# Side-chain recognition between a nanobody and an HMA domain

A glutamate on a strand of the target, an HMA domain-containing protein from Alphaproteobacteria, placed a negative charge beside a patch of small and aliphatic side chains. A 117-residue nanobody was modelled against this site. All structures and binding effects described here were computed, and none was measured.

Target sequence: MAASAEPLTYALKVDGLACPFCTFGIEKQLGKIDGVDKLTTDLDSGVVLMTMKDGILLDKTKAEKAVEQAGFTLRGLEQVKTPASNVIEK

Starting nanobody: QVQLVESGGGLVQAGGSLRLSCAASGISPGYSGRAWYRQDPGKQRALVARIFGSIFIIYDDSVKGRFTISRDNAKNTVHLQMNSLKPEDTAVYYCNAYDFGSSEDYWGQGTQVTVSS

Predicted structure:
């Protein structure tokens, strides 16, 4: 596993995020994963953006289990290629 | 059966603007991320801008403040507004869609952008 100076970011597509309070449950379970730095949930699209601390990779199996424990289904996961100093805007 | 078709490229003077468009078919906007990449001769494709969900956008540092990615889910299109163009922006630009369900990337055929000094 290569050491990285940059945080790695993952986009998780989660089915079942249909209620205004779903954010609490999904972020609580994902937040238990070692190395999580930041979580942001887009309820309109069902995408959770998950930033890891520098050099830490997200284990897909752990992500899937956390999503399942929150009562939802992980449909897929993409590691977002992050150029140096990029900032997610909107 | 997924198709991505780019348009809007061309030749423009430095400081000018272009608007790239990408029409998608065979892939759901709700289950795919969208991006623009560029490719220089002899190099690998590099991310220019990515949009996924309704609120998550990433730009390469070299284009921040000059380029804007947007999507129209009703038309299944994605756009790249390219302002304040520089000769260094000259490249072939590719539309990308990532299907979360299949974990597959899909690519268009590319559109040439040439910026003259």
């Amino acid at each position: 596993m290569a050491a990285s100076a940059e945080p790695l970011t993952y986009a998780l597509k989660v089915d079942g995020l249909a209620c205004p309070f779903c954010t609490f449950g999904i972020e609580k379970q994902l937040g238990k994963i070692d190395g999580v730095d930041k979580l942001t949930t887009d309820l309109d699209s069902g995408v959770v953006l998950m930033t890891m601390k520098d050099g830490i990779l997200l284990d897909k199996t752990k992500a899937e289990k956390a999503v399942e424990q929150a009562g939802f289904t992980l449909r897929g996961l993409e590691q977002v290629k992050t150029p140096a100093s990029n900032v997610i805007e909107k | 059966q997924v198709q991505l078709v780019e348009s809007g490229g061309g030749l423009v003077q430095a400081g000018g603007s272009l608007r790239l468009s990408c029409a998608a078919s065979g892939i759901s906007p709700g289950y795919s991320g969208r991006a623009w990449y560029r490719q220089d001769p002899g190099k690998q494709r590099a991310l220019v801008a990515r949009i996924f969900g309704s609120i998550f956008i990433i730009y390469d540092d070299s284009v921040k403040g000059r380029f804007t990615i947007s999507r129209d889910n009703a038309k299944n299109t994605v756009h790249l507004q390219m302002n304040s163009l520089k000769p260094e922006d000259t490249a072939v630009y590719y539309c990308n869609a990532y299907d979360f369900g299949s974990s597959e990337d899909y690519w268009g055929q590319g559109t040439q952008v040439t910026v003259s000094s």

Numbering is sequential along each chain rather than by an antibody scheme. At the start, the binder's Arg50 formed a salt bridge with that glutamate, Glu78. From CDR2, Phe52 and Phe56 covered the target surface around Leu49, while Phe100 of CDR3 lay against the target's Ala11, Lys13, Gly76 and Glu78. Each variant was made from, and compared with, the current lead, initially this design.

## F56R/I57Y

F56R/I57Y was predicted to impair binding. The binder's Phe56 had packed against target residues Thr40, Asp42, Val47 and Leu49, whereas Ile57 only grazed the target. The variant could not be placed reliably, perhaps because arginine suited the partly nonpolar patch poorly.

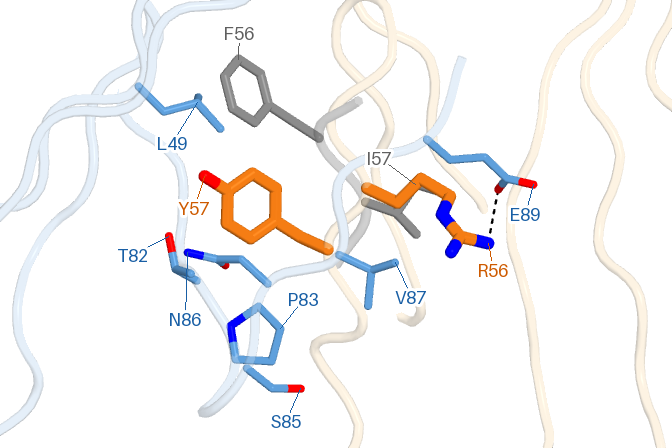
F56R/I57Y near the target's Leu49, Val87 and Glu89, with old side chains gray, new ones orange and target residues blue. Each close-up shows one of several predicted models, with close polar atoms joined by dashes; the text follows the consensus of the predictions, so the two can differ.

## F56I/I58K

F56I/I58K ranked lower and gave no dependable binding geometry. Isoleucine kept position 56 nonpolar but changed its shape, and lysine put a charge where Ile58 had touched the target's Val80. Either could have been responsible.

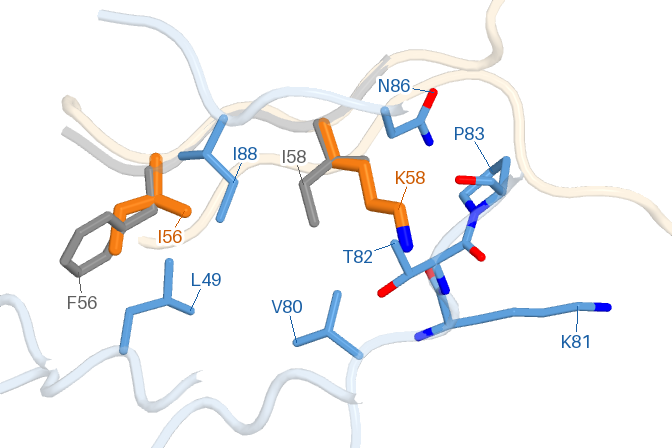
F56I/I58K superimposed on the earlier design's pose, near target residues Leu49 and Val80.

## R50K/G53F/F100T

The calculation disfavored R50K/G53F/F100T, leaving its orientation uncertain. The substitutions altered the salt-bridge partner of the target's Glu78, added bulk near its Asp42 and removed the ring lying on its Ala11 and Lys13.

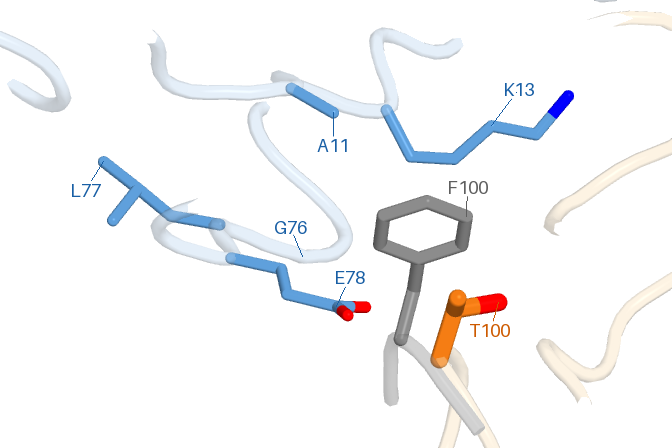
F100T beside the target's Ala11, Lys13 and Glu78.

## G53D/S54T/F56E

G53D/S54T/F56E ranked far lower, with no reliable placement. The binder's Ser54 had hydrogen-bonded to the target's Asp42. New carboxylates on either side of position 54 may have been repelled by that acid.

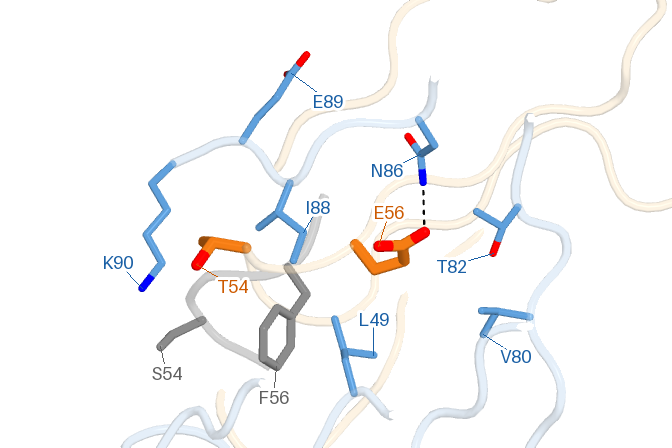
F56E and S54T with target residues Leu49, Ile88 and Lys90.

## F56Y/I58L/Y98W

F56Y/I58L/Y98W was predicted to weaken binding despite its conservative chemistry, and its geometry was unresolved. Tryptophan lacked the hydroxyl with which Tyr98 could bond to the backbone of the target's Leu77, while tyrosine brought one to the patch around Leu49.

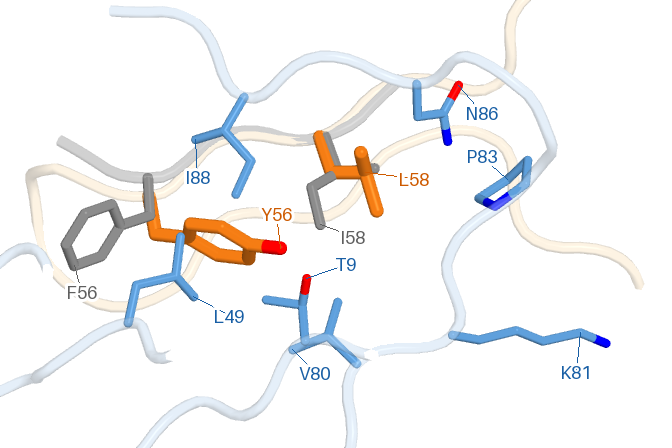
F56Y and I58L overlaid on the earlier design's pose, near the target's Leu49 and Val80.

## S54K/F56Y

S54K/F56Y was strongly disfavored, and no trustworthy complex emerged. Although lysine complemented the target's Asp42 in charge, it may have been too long to replace serine's close hydrogen bonding. The tyrosine remained a suspect too.

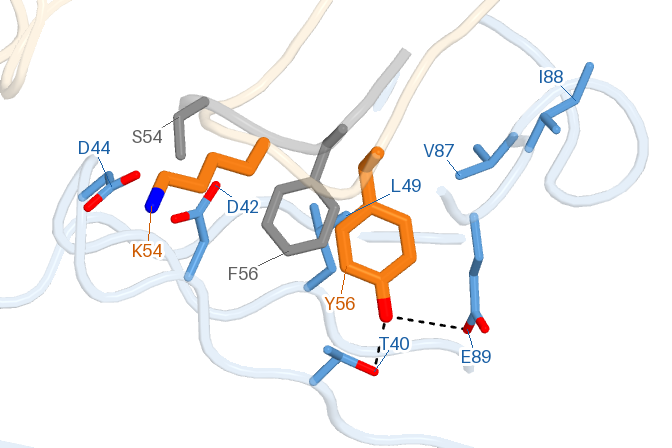
S54K/F56Y near target residues Asp42, Asp44 and Leu49.

## I55R/F56L

I55R/F56L was predicted to improve binding and became the current lead. Leu56 retained the packing partners of phenylalanine, suggesting that aromaticity was dispensable there. Where Ile55 had packed on the target's Asp42, Arg55 lay against Lys90, and both new residues made backbone hydrogen bonds to Asp42. The binder's Ser54 shifted its side-chain bond to the target's Asp44.

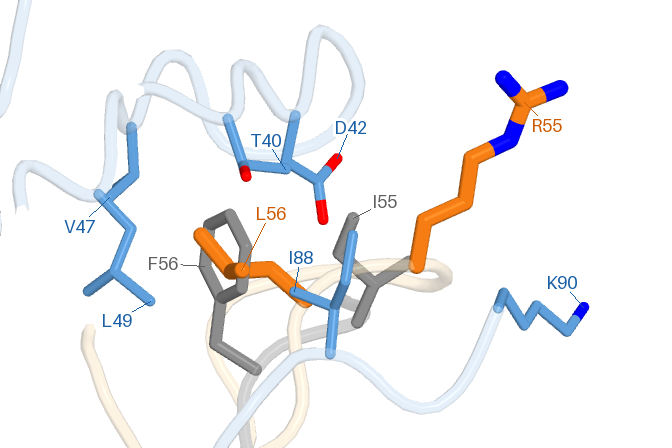
I55R/F56L among the target's Asp42, Val47, Leu49 and Lys90.

## F52Y/R55H

F52Y/R55H ranked higher and was carried forward. Tyr52 preserved the ring's packing on the target's Ala11, Val47 and Leu49 and added a hydrogen bond to Glu78. His55 made only glancing contact, and the backbone bonds from positions 55 and 56 to Asp42 disappeared. The new hydroxyl was thus the likelier source of the gain, though it was not tested alone.

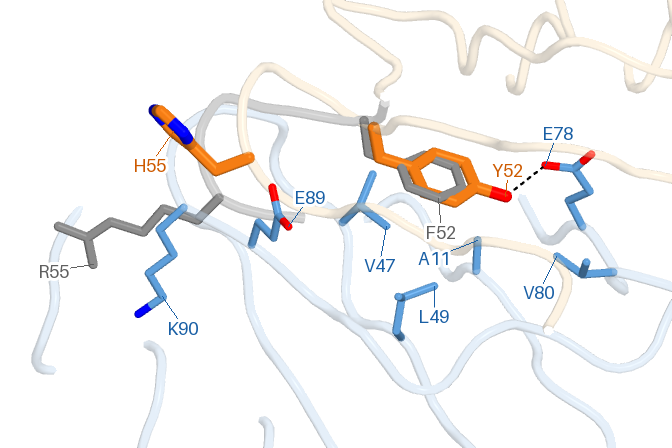
F52Y/R55H with target residues Val47, Leu49, Glu78 and Lys90.

## L56F/I57K

L56F/I57K ranked about level with the current lead and was not adopted. Phenylalanine covered the same target residues as leucine, while Lys57 found no lasting partner in place of isoleucine's marginal contacts. Position 56 appeared to accept either hydrophobic side chain.

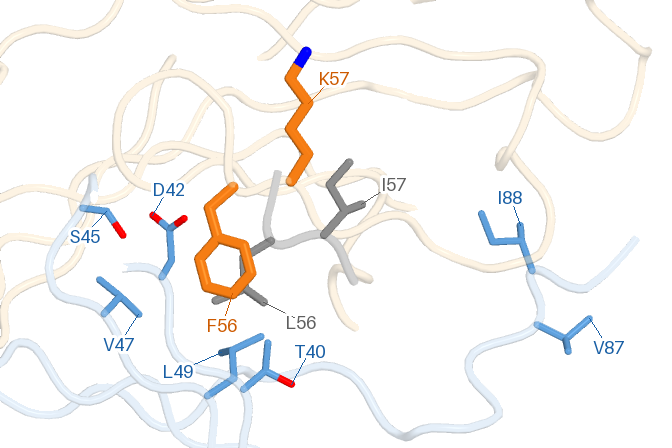
L56F/I57K near the target's Val47, Leu49 and Val87.

## Y31L/Y98D

Y31L/Y98D was predicted to impair binding severely, and the nanobody could not be positioned with confidence. Tyr31 had rested on the target's Lys13, and Tyr98 on its Glu78. Aspartate probably both fell short of the Leu77 backbone and repelled that glutamate.

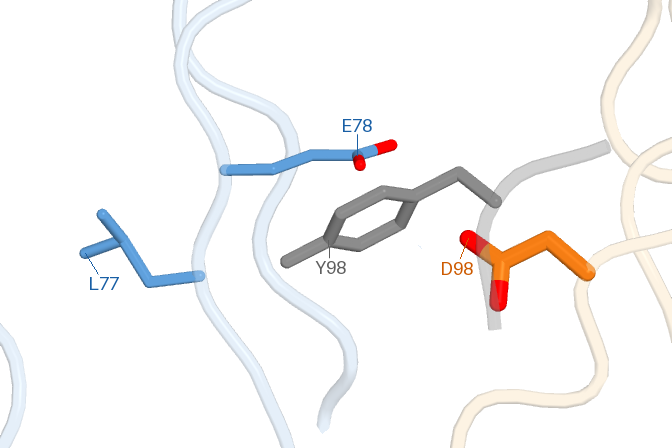
Y98D beside target residues Leu77 and Glu78.

## L56R/Y98P

L56R/Y98P ranked much lower and lacked a credible orientation. Arginine again brought charge to the target's Val47 and Leu49. Proline could not supply Tyr98's hydrogen bond and may have distorted CDR3.

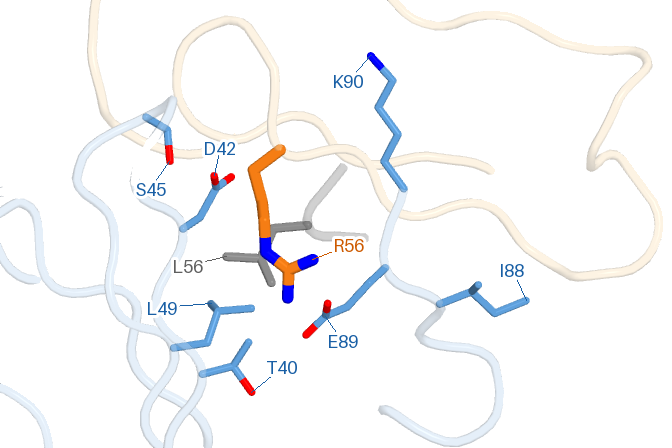
L56R near the target's Asp42, Leu49 and Lys90.

## G33S/I57R/G101L

The calculation strongly favored G33S/I57R/G101L, which became the current lead. Ser33 hydrogen-bonded to the target's Glu78, where glycine had made no steady contact. Leu101 turned a marginal approach to the target's Arg75 into packing. The binder's Arg57 and Tyr59 formed backbone-to-backbone hydrogen bonds with Glu89 and Val87, respectively, resembling strand pairing, and its Asp61 met the target's Ser85. No substitution could be credited alone, and backbone bonding did not itself explain any preference for arginine.

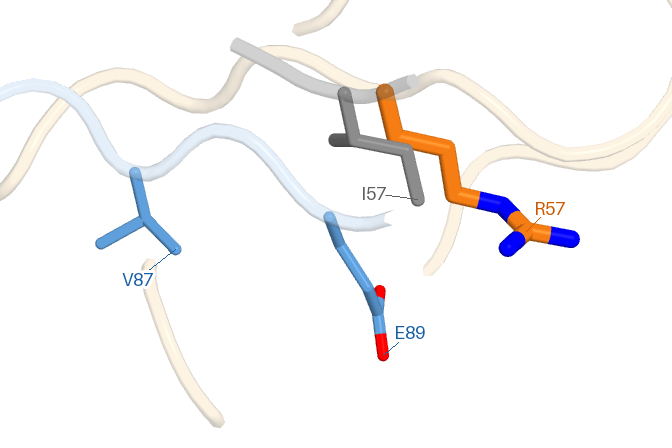
I57R alongside target residues Val87 and Glu89.

## R57S/I58L/F100W

R57S/I58L/F100W ranked far lower. Ser57 had no steady target contact, and the backbone bonds to Glu89 and Val87 were both lost. Leu58 still touched the target's Leu49. Trp100 occupied much of phenylalanine's site, but the binder's Gly30 lost its bond to Lys13, possibly because the larger ring displaced it.

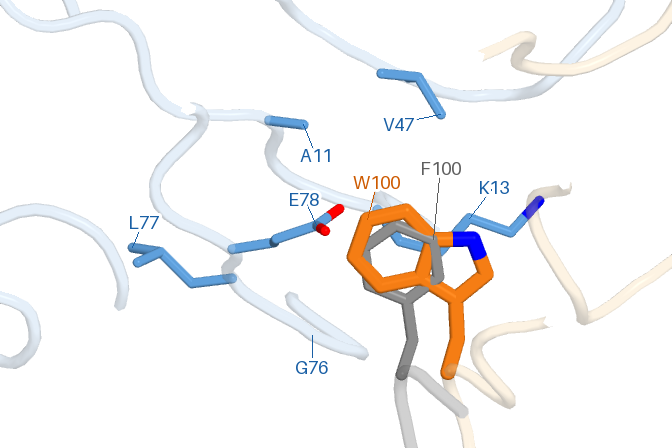
F100W against the target's Ala11, Lys13 and Gly76.

## G30D/I58L

G30D/I58L left predicted binding essentially unchanged, so the current lead stayed. Asp30 kept glycine's backbone bond to the target's Lys13. Leu58 packed on Val80 and Ile88 instead of Leu49 and Asn86. This tolerance suggested that I58L was not the main liability in the preceding variant.

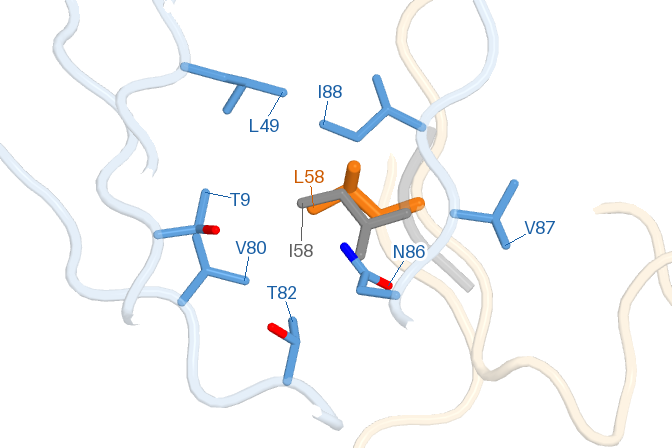
I58L among target residues Leu49, Val80, Asn86 and Ile88.

## L56I/I58N

L56I/I58N was heavily disfavored. Ile56 kept most of leucine's partners but lost the target's Lys90, and polar Asn58 kept Asn86 but lost Leu49. The backbone bonds of the binder's Arg57 and Tyr59 vanished although neither residue had changed, implying that the flanking side chains helped hold this segment in place.

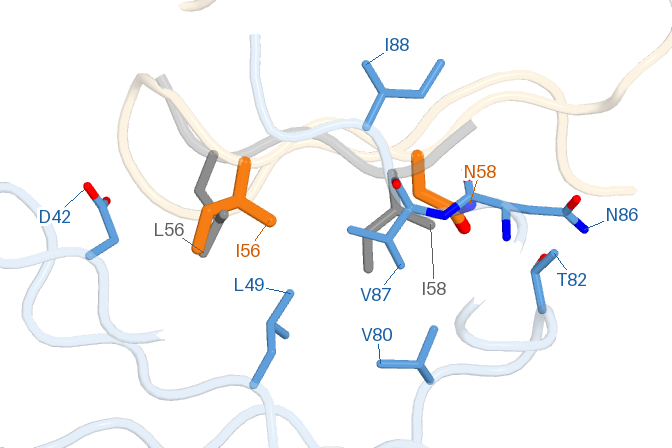
L56I/I58N near the target's Leu49, Asn86 and Val87.

## L56H/F100Q

A large loss of binding was predicted for L56H/F100Q, which had no dependable geometry. Leu56 and Phe100 had both packed on the target's Val47, and their more polar replacements probably covered that surface poorly.

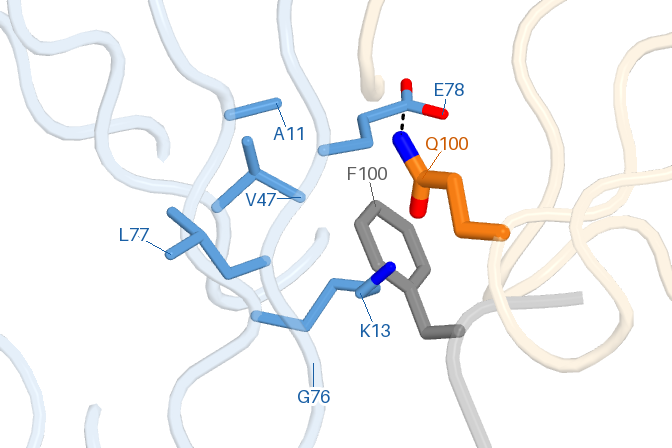
F100Q with target residues Ala11, Lys13 and Val47.

## Y52S/L56I/Y98K

Y52S/L56I/Y98K ranked far lower, its placement uncertain. Serine removed the ring that had packed on the target's Ala11, Val47 and Leu49, and isoleucine reshaped position 56. Any attraction between Lys98 and the target's Glu78 apparently failed to offset these changes and the loss of Tyr98.

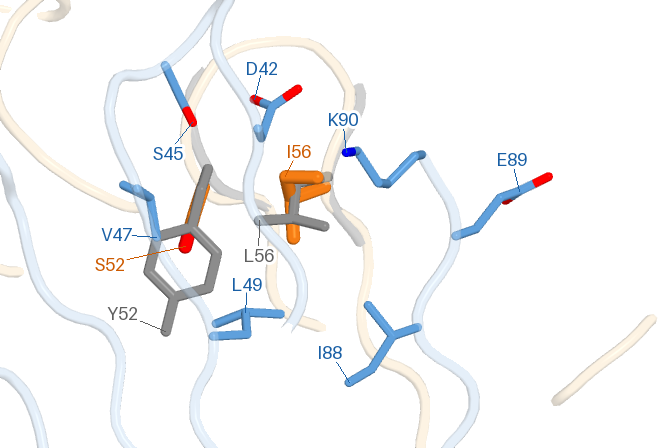
L56I and Y52S laid onto the earlier design's pose, near the target's Val47 and Leu49.

## The resulting design

The best design was the G33S/I57R/G101L variant, which also carried F52Y, I55H and F56L relative to the start. It ranked far above the starting nanobody, with a confidently predicted interface.

Final sequence: QVQLVESGGGLVQAGGSLRLSCAASGISPGYSSRAWYRQDPGKQRALVARIYGSHLRIYDDSVKGRFTISRDNAKNTVHLQMNSLKPEDTAVYYCNAYDFLSSEDYWGQGTQVTVSS

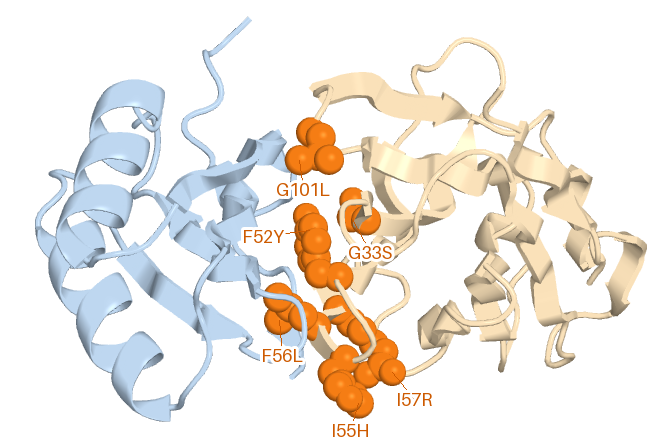
The final complex, with the target pale blue, the binder pale orange and side chains that differ from the start as orange spheres.

## What the target wants

The predictions favored nonpolar coverage of the target's Ala11, Val47 and Leu49, supplied by tyrosine at binder position 52, leucine or phenylalanine at 56 and phenylalanine at 100. They also favored surrounding the target's Glu78 with hydrogen-bond donors, namely Ser33, Arg50 and Tyr52. Tyr31, Tyr98 and Leu101 extended the interface to the target's Asp15, Leu77 and Arg75, respectively. Backbone pairing of Arg57 and Tyr59 with the target's Glu89 and Val87 accompanied the largest gain, and isoleucine or leucine served between them at 58.

The calculation disfavored variants with charged or polar residues at 56 or 58, isoleucine at 56, or replacements for Tyr98 or Phe100. Acids introduced near the target's Asp42 or Glu78 also appeared best avoided. Because every variant combined substitutions, these position-by-position preferences remained inferences.